The binder covers a largely helical surface, rich in lysine and arginine, on bacterial small ribosomal subunit protein bS20.

Target sequence: MANHKSALKRHRQSEKKRIRNTAVKSTIKTSIKGVRESINDNNAEEAALQLKKANTQLDKAVAKGVLHRNNASRKISRLTTAVNAISSK

Starting binder, an 86-residue minibinder with three helices: SYTERLVMKFLNGEMSADEAIRLLEKELESVDSVIDRLDAQYFEVLSKPQSSRTKRRRIYLENKLDYLNEKAEEIDHALAFLRQFQ

The two are predicted to dock like this:
């Protein structure tokens, strides 16, 4: 219990940091939306550029503790698969 | 939230870290499956001519995806915490 009390405090502070970084989360959402819009335009070249920007923002979010690496990797994988679908025609 | 309840059960000694991780991994798989399904629907909506109907559907899916992505983020954060105690 004593060790868990310290662990609880660390967990709560980490959750607070994750939740409070609304600017970082907003940037991620905008970046993902940019990729999706490029896919909608069937513009493979623009979609690849937007994917690169989104990946950079996701990596930054991990470095800032806003996202865990596993979560960012799944988001990157989903976007990459979608972009590749229009590029491989 | 379900995720917070499991973390608290571990911290209160009511559940092992291994059991909490197992349950959260199962929940995360379920959440990710729904996200994949909604992403496919969102892509389908984007491929259609713009109308007020397709706009309403797009916004609905965006809101659902936002909610589910936040849930997945919460679960991943909790898993990273719990794995320190394995």

The binder's helix 1 meets the target near L8 and H11. Helix 2 lies against target R36, N40, R74 and R78, while helix 3 runs past target K25, K75 and N71 toward A7. All structures are computed, and changes in binding are judged by a prediction model rather than by experiment. Each candidate makes swaps in the best design so far, initially the starting binder.

## Candidate 1

D76Y and A80D, both in helix 3, rank worse than the start. D76 forms a salt bridge with target R74 and a hydrogen bond with target N71; tyrosine trades these for packing against target H68, N70 and N71. D80 adds a hydrogen bond to target H68, but apparently the new contacts do not repay the losses.

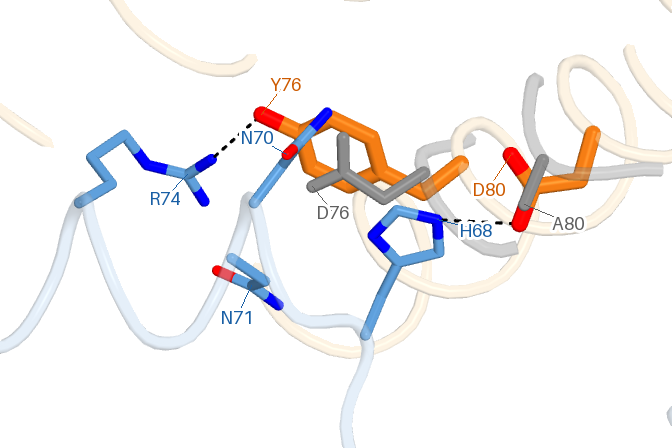
D76Y and A80D near target H68, N71 and R74, with old side chains gray, new ones orange and target residues blue. Each close-up shows one of several predicted models, with close polar atoms joined by dashes; the discussion ignores those that don't recur across predictions.

## Candidate 2

With D76H and F81L in helix 3, the predicted effect is strongly negative. The model cannot place this binder reliably. Losing D76's charge beside target R74 may matter, as may losing F81's ring against target A7 and H11.

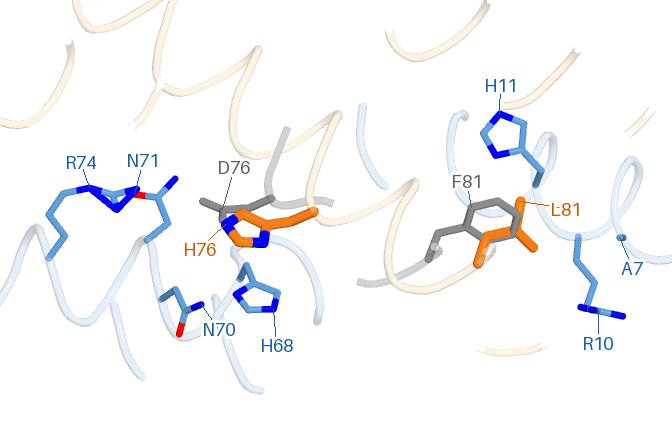
D76H and F81L with target A7, H11, N71 and R74.

## Candidate 3

N12M in helix 1 and S47T in helix 2 make binding less likely, by the model. M12 grazes target H4, where asparagine has no stable contact, and T47 loses serine's faint contact with target N40. These peripheral changes do not explain the decline.

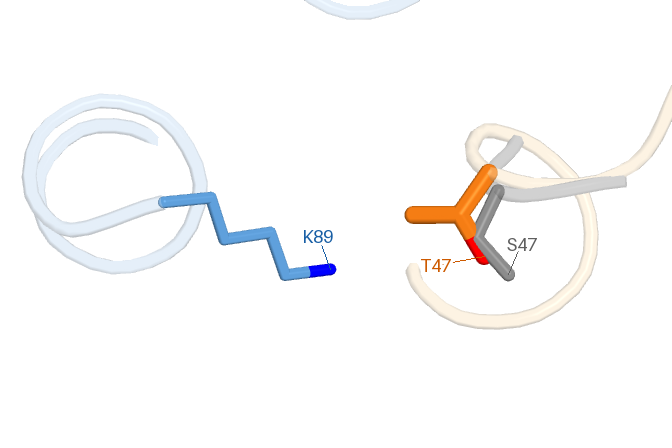
S47T and target K89, with the old binder overlaid on the new pose.

## Candidate 4

L46A in helix 2 and F81W in helix 3 rank better than the start. Leucine rests against target R36 and N40, whereas alanine only brushes N40, and binder Y42 gains a hydrogen bond to that asparagine, perhaps because it has more room. W81 keeps phenylalanine's contacts with target A7 and H11. Both swaps carry forward into the best design so far.

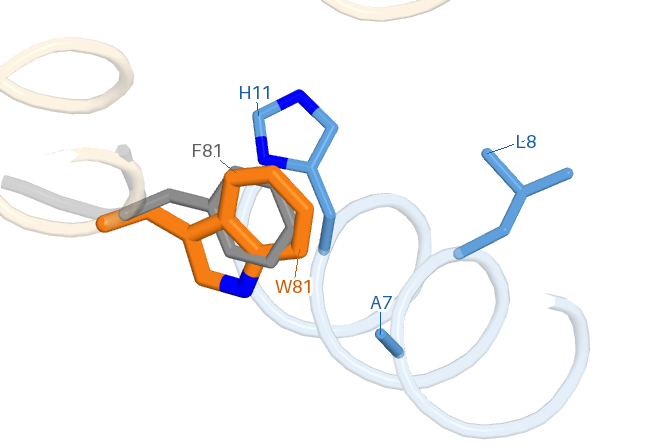
F81W beside target A7, L8 and H11.

## Candidate 5

With A72H and W81K in helix 3, the design is predicted to bind much more weakly. H72 turns a marginal contact with target R74 into a hydrogen bond, but K81 leaves target A7 and H11, a patch that probably suits a ring better than a charge. Binder E73 also loses its salt bridge to target K75.

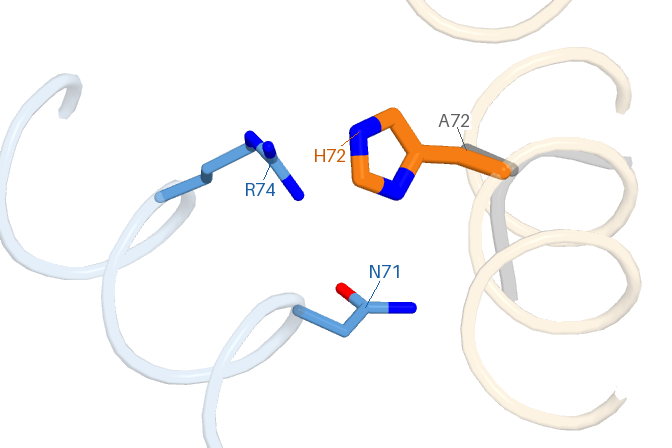
A72H beside target N71 and R74.

## Candidate 6

L11Q in helix 1 and E73W in helix 3 rank far worse than the best design so far. No dependable arrangement emerges. The swaps remove a leucine lying against target H4 and L8 and a glutamate bridging target K25 and K75, charge pairing that tryptophan cannot supply.

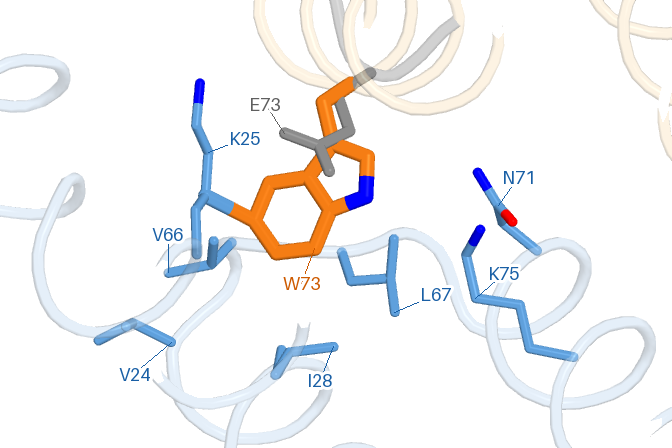
E73W among target K25, L67, N71 and K75.

## Candidate 7

E73Q and D76E in helix 3 have a strongly negative predicted effect. The binder's placement becomes uncertain, although both swaps are conservative. Glutamine lacks the charge that pairs with target K25 and K75, and the longer acid at 76 may fit poorly against target N71 and R74.

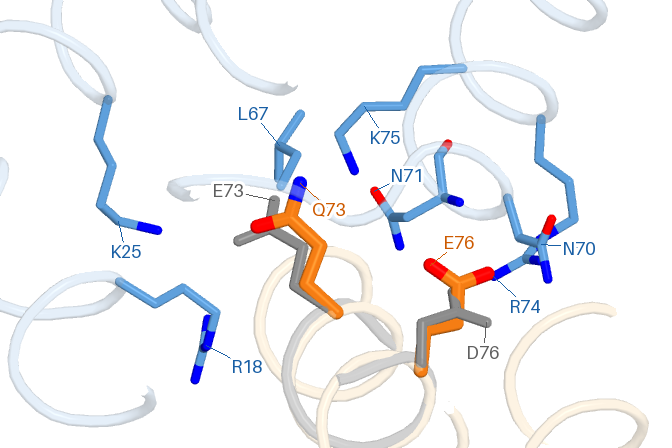
E73Q and D76E overlaid on the earlier pose, near target K25, N71, R74 and K75.

## Candidate 8

F10M in helix 1 and Y42H in helix 2 leave the design much less likely to bind, by the model. Neither residue at 10 contacts the target consistently. H42 stays against target R36 and hydrogen-bonds to it, replacing tyrosine's bond to target N40. That exchange, or altered packing within the binder, could be responsible.

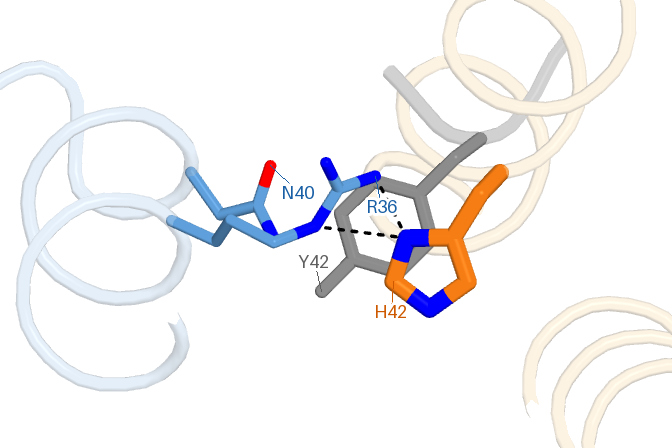
Y42H beside target R36 and N40.

## Candidate 9

The neighbouring helix 3 swaps E73G and E74K rank far worse. The model settles on no reliable complex. Glycine removes the salt bridges to target K25 and K75 and tends to loosen helices, while lysine may be repelled by target R18, which E74 only brushes.

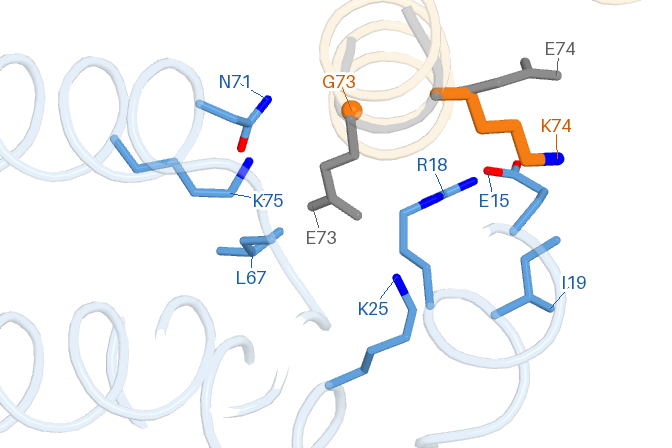
E73G and E74K overlaid on the earlier pose, near target R18, K25 and K75.

## Candidate 10

For N12D in helix 1 with N69Y in helix 3, much weaker binding is predicted. Position 12 loses a faint contact with target H4. Y69 leans against target K75 instead of hydrogen-bonding to it, and binder E73 loses its salt bridges to target K25 and K75. The bulky ring may disturb this polar network.

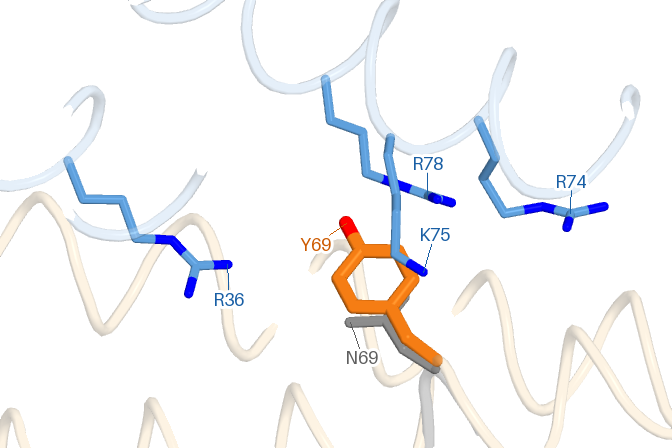
N69Y near target R74, K75 and R78.

## Candidate 11

For D39L in helix 2 with W81F in helix 3, the predicted effect is positive. Position 39 gives up a salt bridge with target R36 and settles against target R78, whose aliphatic stem plausibly suits leucine. The restored F81 still meets target A7 and H11. Both swaps are kept, so the best design so far is now the start plus D39L and L46A.

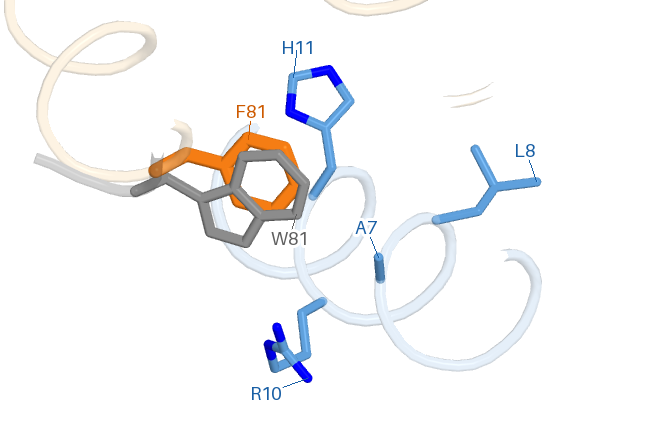
W81F beside target A7, L8, R10 and H11.

## Candidate 12

I35Y in helix 2 and D76Y in helix 3 rank far worse than this new design. Y35 keeps isoleucine's contact with target R78. As in candidate 1, Y76 forfeits the salt bridge to target R74 and the hydrogen bond to target N71. Binder E73 also loses its charge pairing with target K25 and K75, suggesting that the disruption spreads.

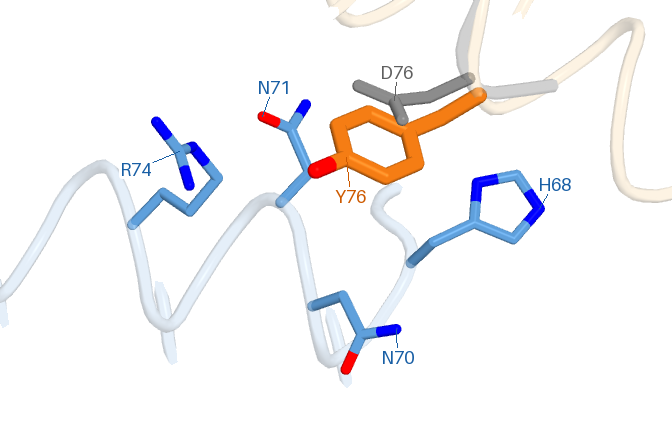
D76Y among target H68, N70, N71 and R74.

## Candidate 13

L39Y and F43V in helix 2 leave predicted binding about the same. Y39 retains contact with target R78, reaches target L79 and hydrogen-bonds to target R36. V43 keeps target A82 but loses target R36 and I39. Gains and losses may cancel, and neither swap is kept.

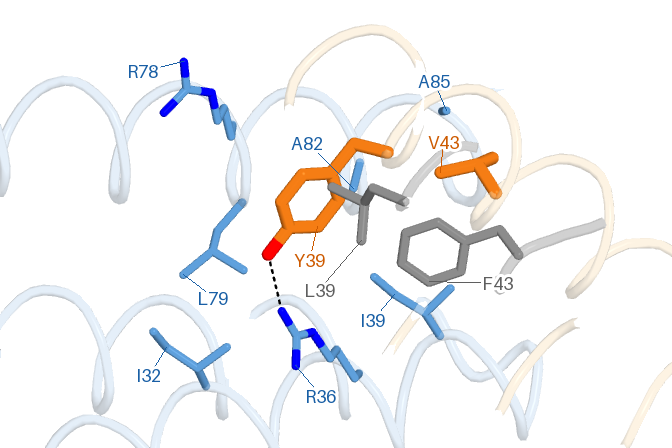
L39Y and F43V among target R36, I39, R78, L79 and A82.

## Candidate 14

With F43Y in helix 2 and E73S in helix 3, the design is predicted to bind more weakly. Y43 holds target I39 and A82 but loses target R36. Short, neutral S73 cannot form glutamate's salt bridges with target K25 and K75, which is probably the greater cost.

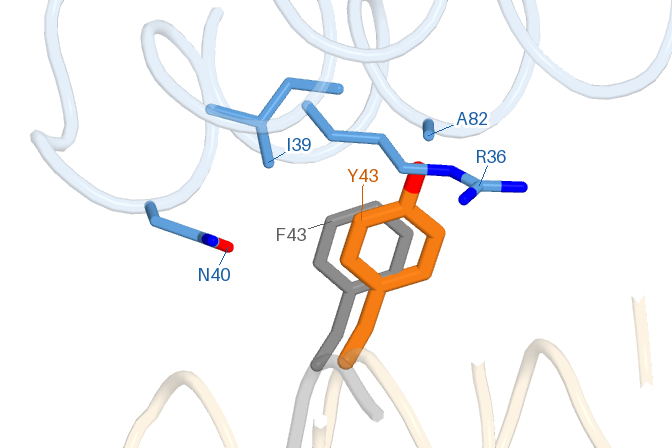
F43Y near target R36, I39 and A82.

## Candidate 15

A17I in helix 2 and R58I in helix 3 make binding far less likely, by the model. The complex is too uncertain to interpret. A17 has no stable target contact and R58 only grazes target N40, so the contacts offer no explanation.

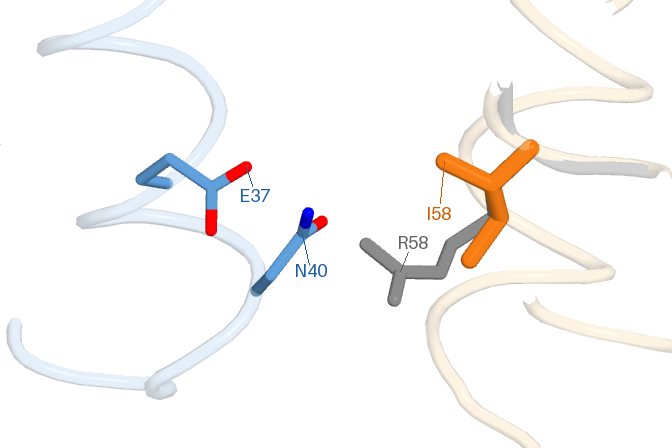
R58I overlaid on the earlier pose, near target E37 and N40.

## Candidate 16

The predicted effect of E73R and H77K in helix 3 is strongly negative. The binder finds no trustworthy placement. Arginine reverses the charge facing target K25 and K75, and lysine replaces a histidine that hydrogen-bonds to target S14 and lies against target R18. Repulsion is plausible at both sites.

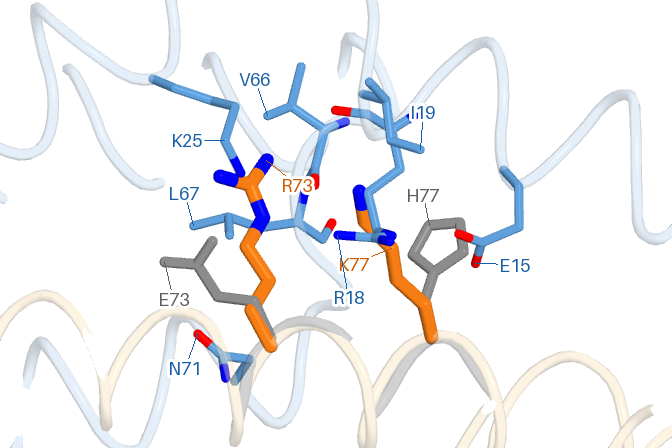
E73R and H77K overlaid on the earlier pose, near target R18, K25 and N71.

## Candidate 17

D36S and Y42S in helix 2 rank far worse. At binder position 36, a salt bridge to target R78 becomes a hydrogen bond. S42 only skims target R36 and loses tyrosine's packing and hydrogen bond with target N40. Serine seems to offer too little charge at one site, too little reach at the other, or both.

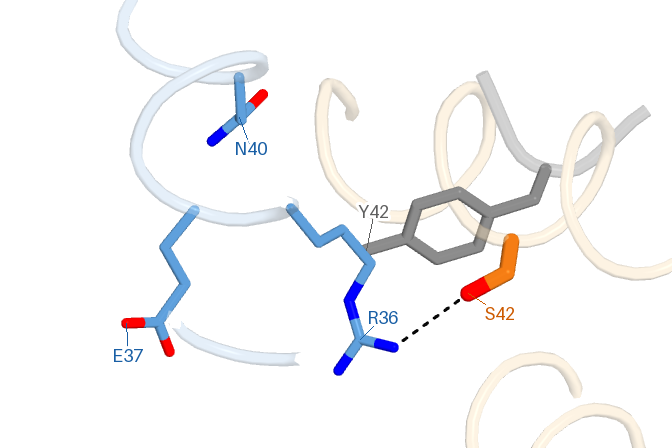
Y42S beside target R36, E37 and N40.

## Candidate 18

Combining Y42T in helix 2 with A72Y in helix 3 gives much weaker predicted binding. The model cannot say reliably where the binder sits. Threonine removes the ring lying against target R36 and N40, while tyrosine may crowd the spot where A72 makes a backbone hydrogen bond with target N71.

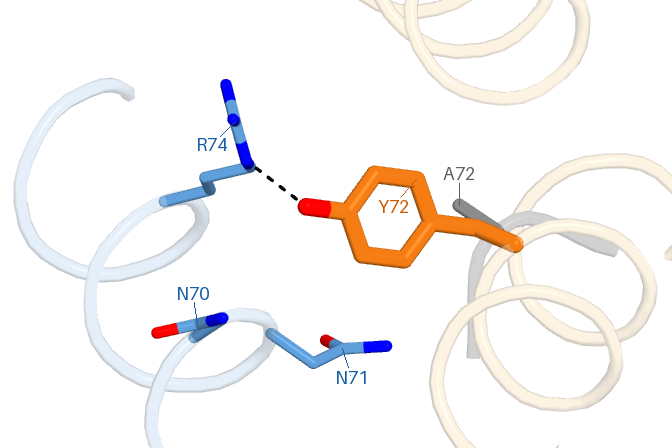
A72Y beside target N70, N71 and R74.

## Candidate 19

F43H in helix 2 and R57K in helix 3 rank about level with the best design so far. Of phenylalanine's contacts with target R36, I39 and A82, histidine keeps only a light one with A82, suggesting that this packing is dispensable. Position 57 has no lasting target contact either way. Neither swap is kept.

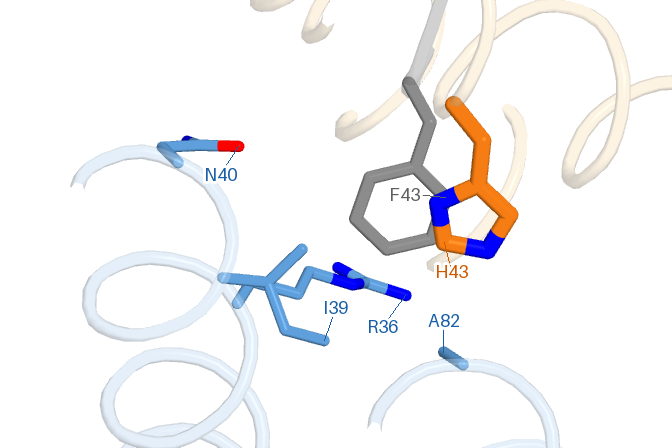
F43H near target R36, I39 and A82.

## What the target wants

The best design overall is candidate 11: SYTERLVMKFLNGEMSADEAIRLLEKELESVDSVIDRLLAQYFEVASKPQSSRTKRRRIYLENKLDYLNEKAEEIDHALAFLRQFQ

It ranks far better than the start and differs from it only by D39L and L46A, neither of which is tested alone.

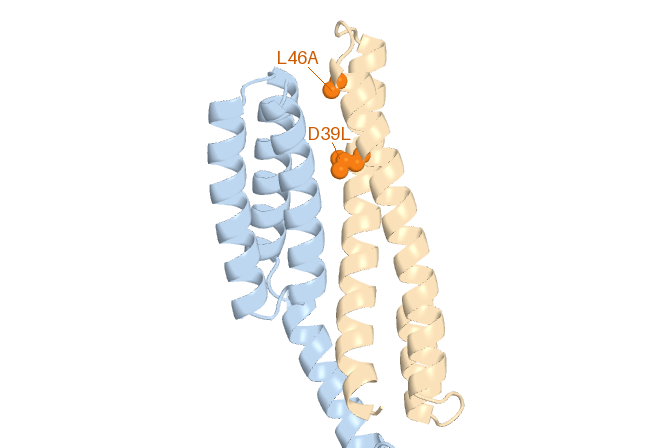
The final complex, with the target pale blue, the binder pale orange and side chains that differ from the start as orange spheres.

The predictions favor acidic side chains facing this basic surface. Binder E73 pairs with target K25 and K75, and binder D76 with target R74 and N71. Every candidate that changes either ranks lower, though always with a second swap present. Binder D32 and D36 extend the pattern to target R78.

Around these charges, the predictions favor tyrosine at binder position 42 against target R36 and N40, and phenylalanine or tryptophan at 81 against target A7 and H11. On helix 2 they prefer leucine at 39 together with a small alanine at 46, while position 43 appears more tolerant. Binder L11, against target L8, and binder H77, hydrogen-bonded to target S14, seem worth keeping, although each is changed only alongside E73.

The changes to avoid, by the model, are neutralizing or reversing the helix 3 acids, shrinking binder Y42 and removing the ring at 81. Added bulk at binder positions 69 and 72, beside the salt bridges, also looks unfavorable.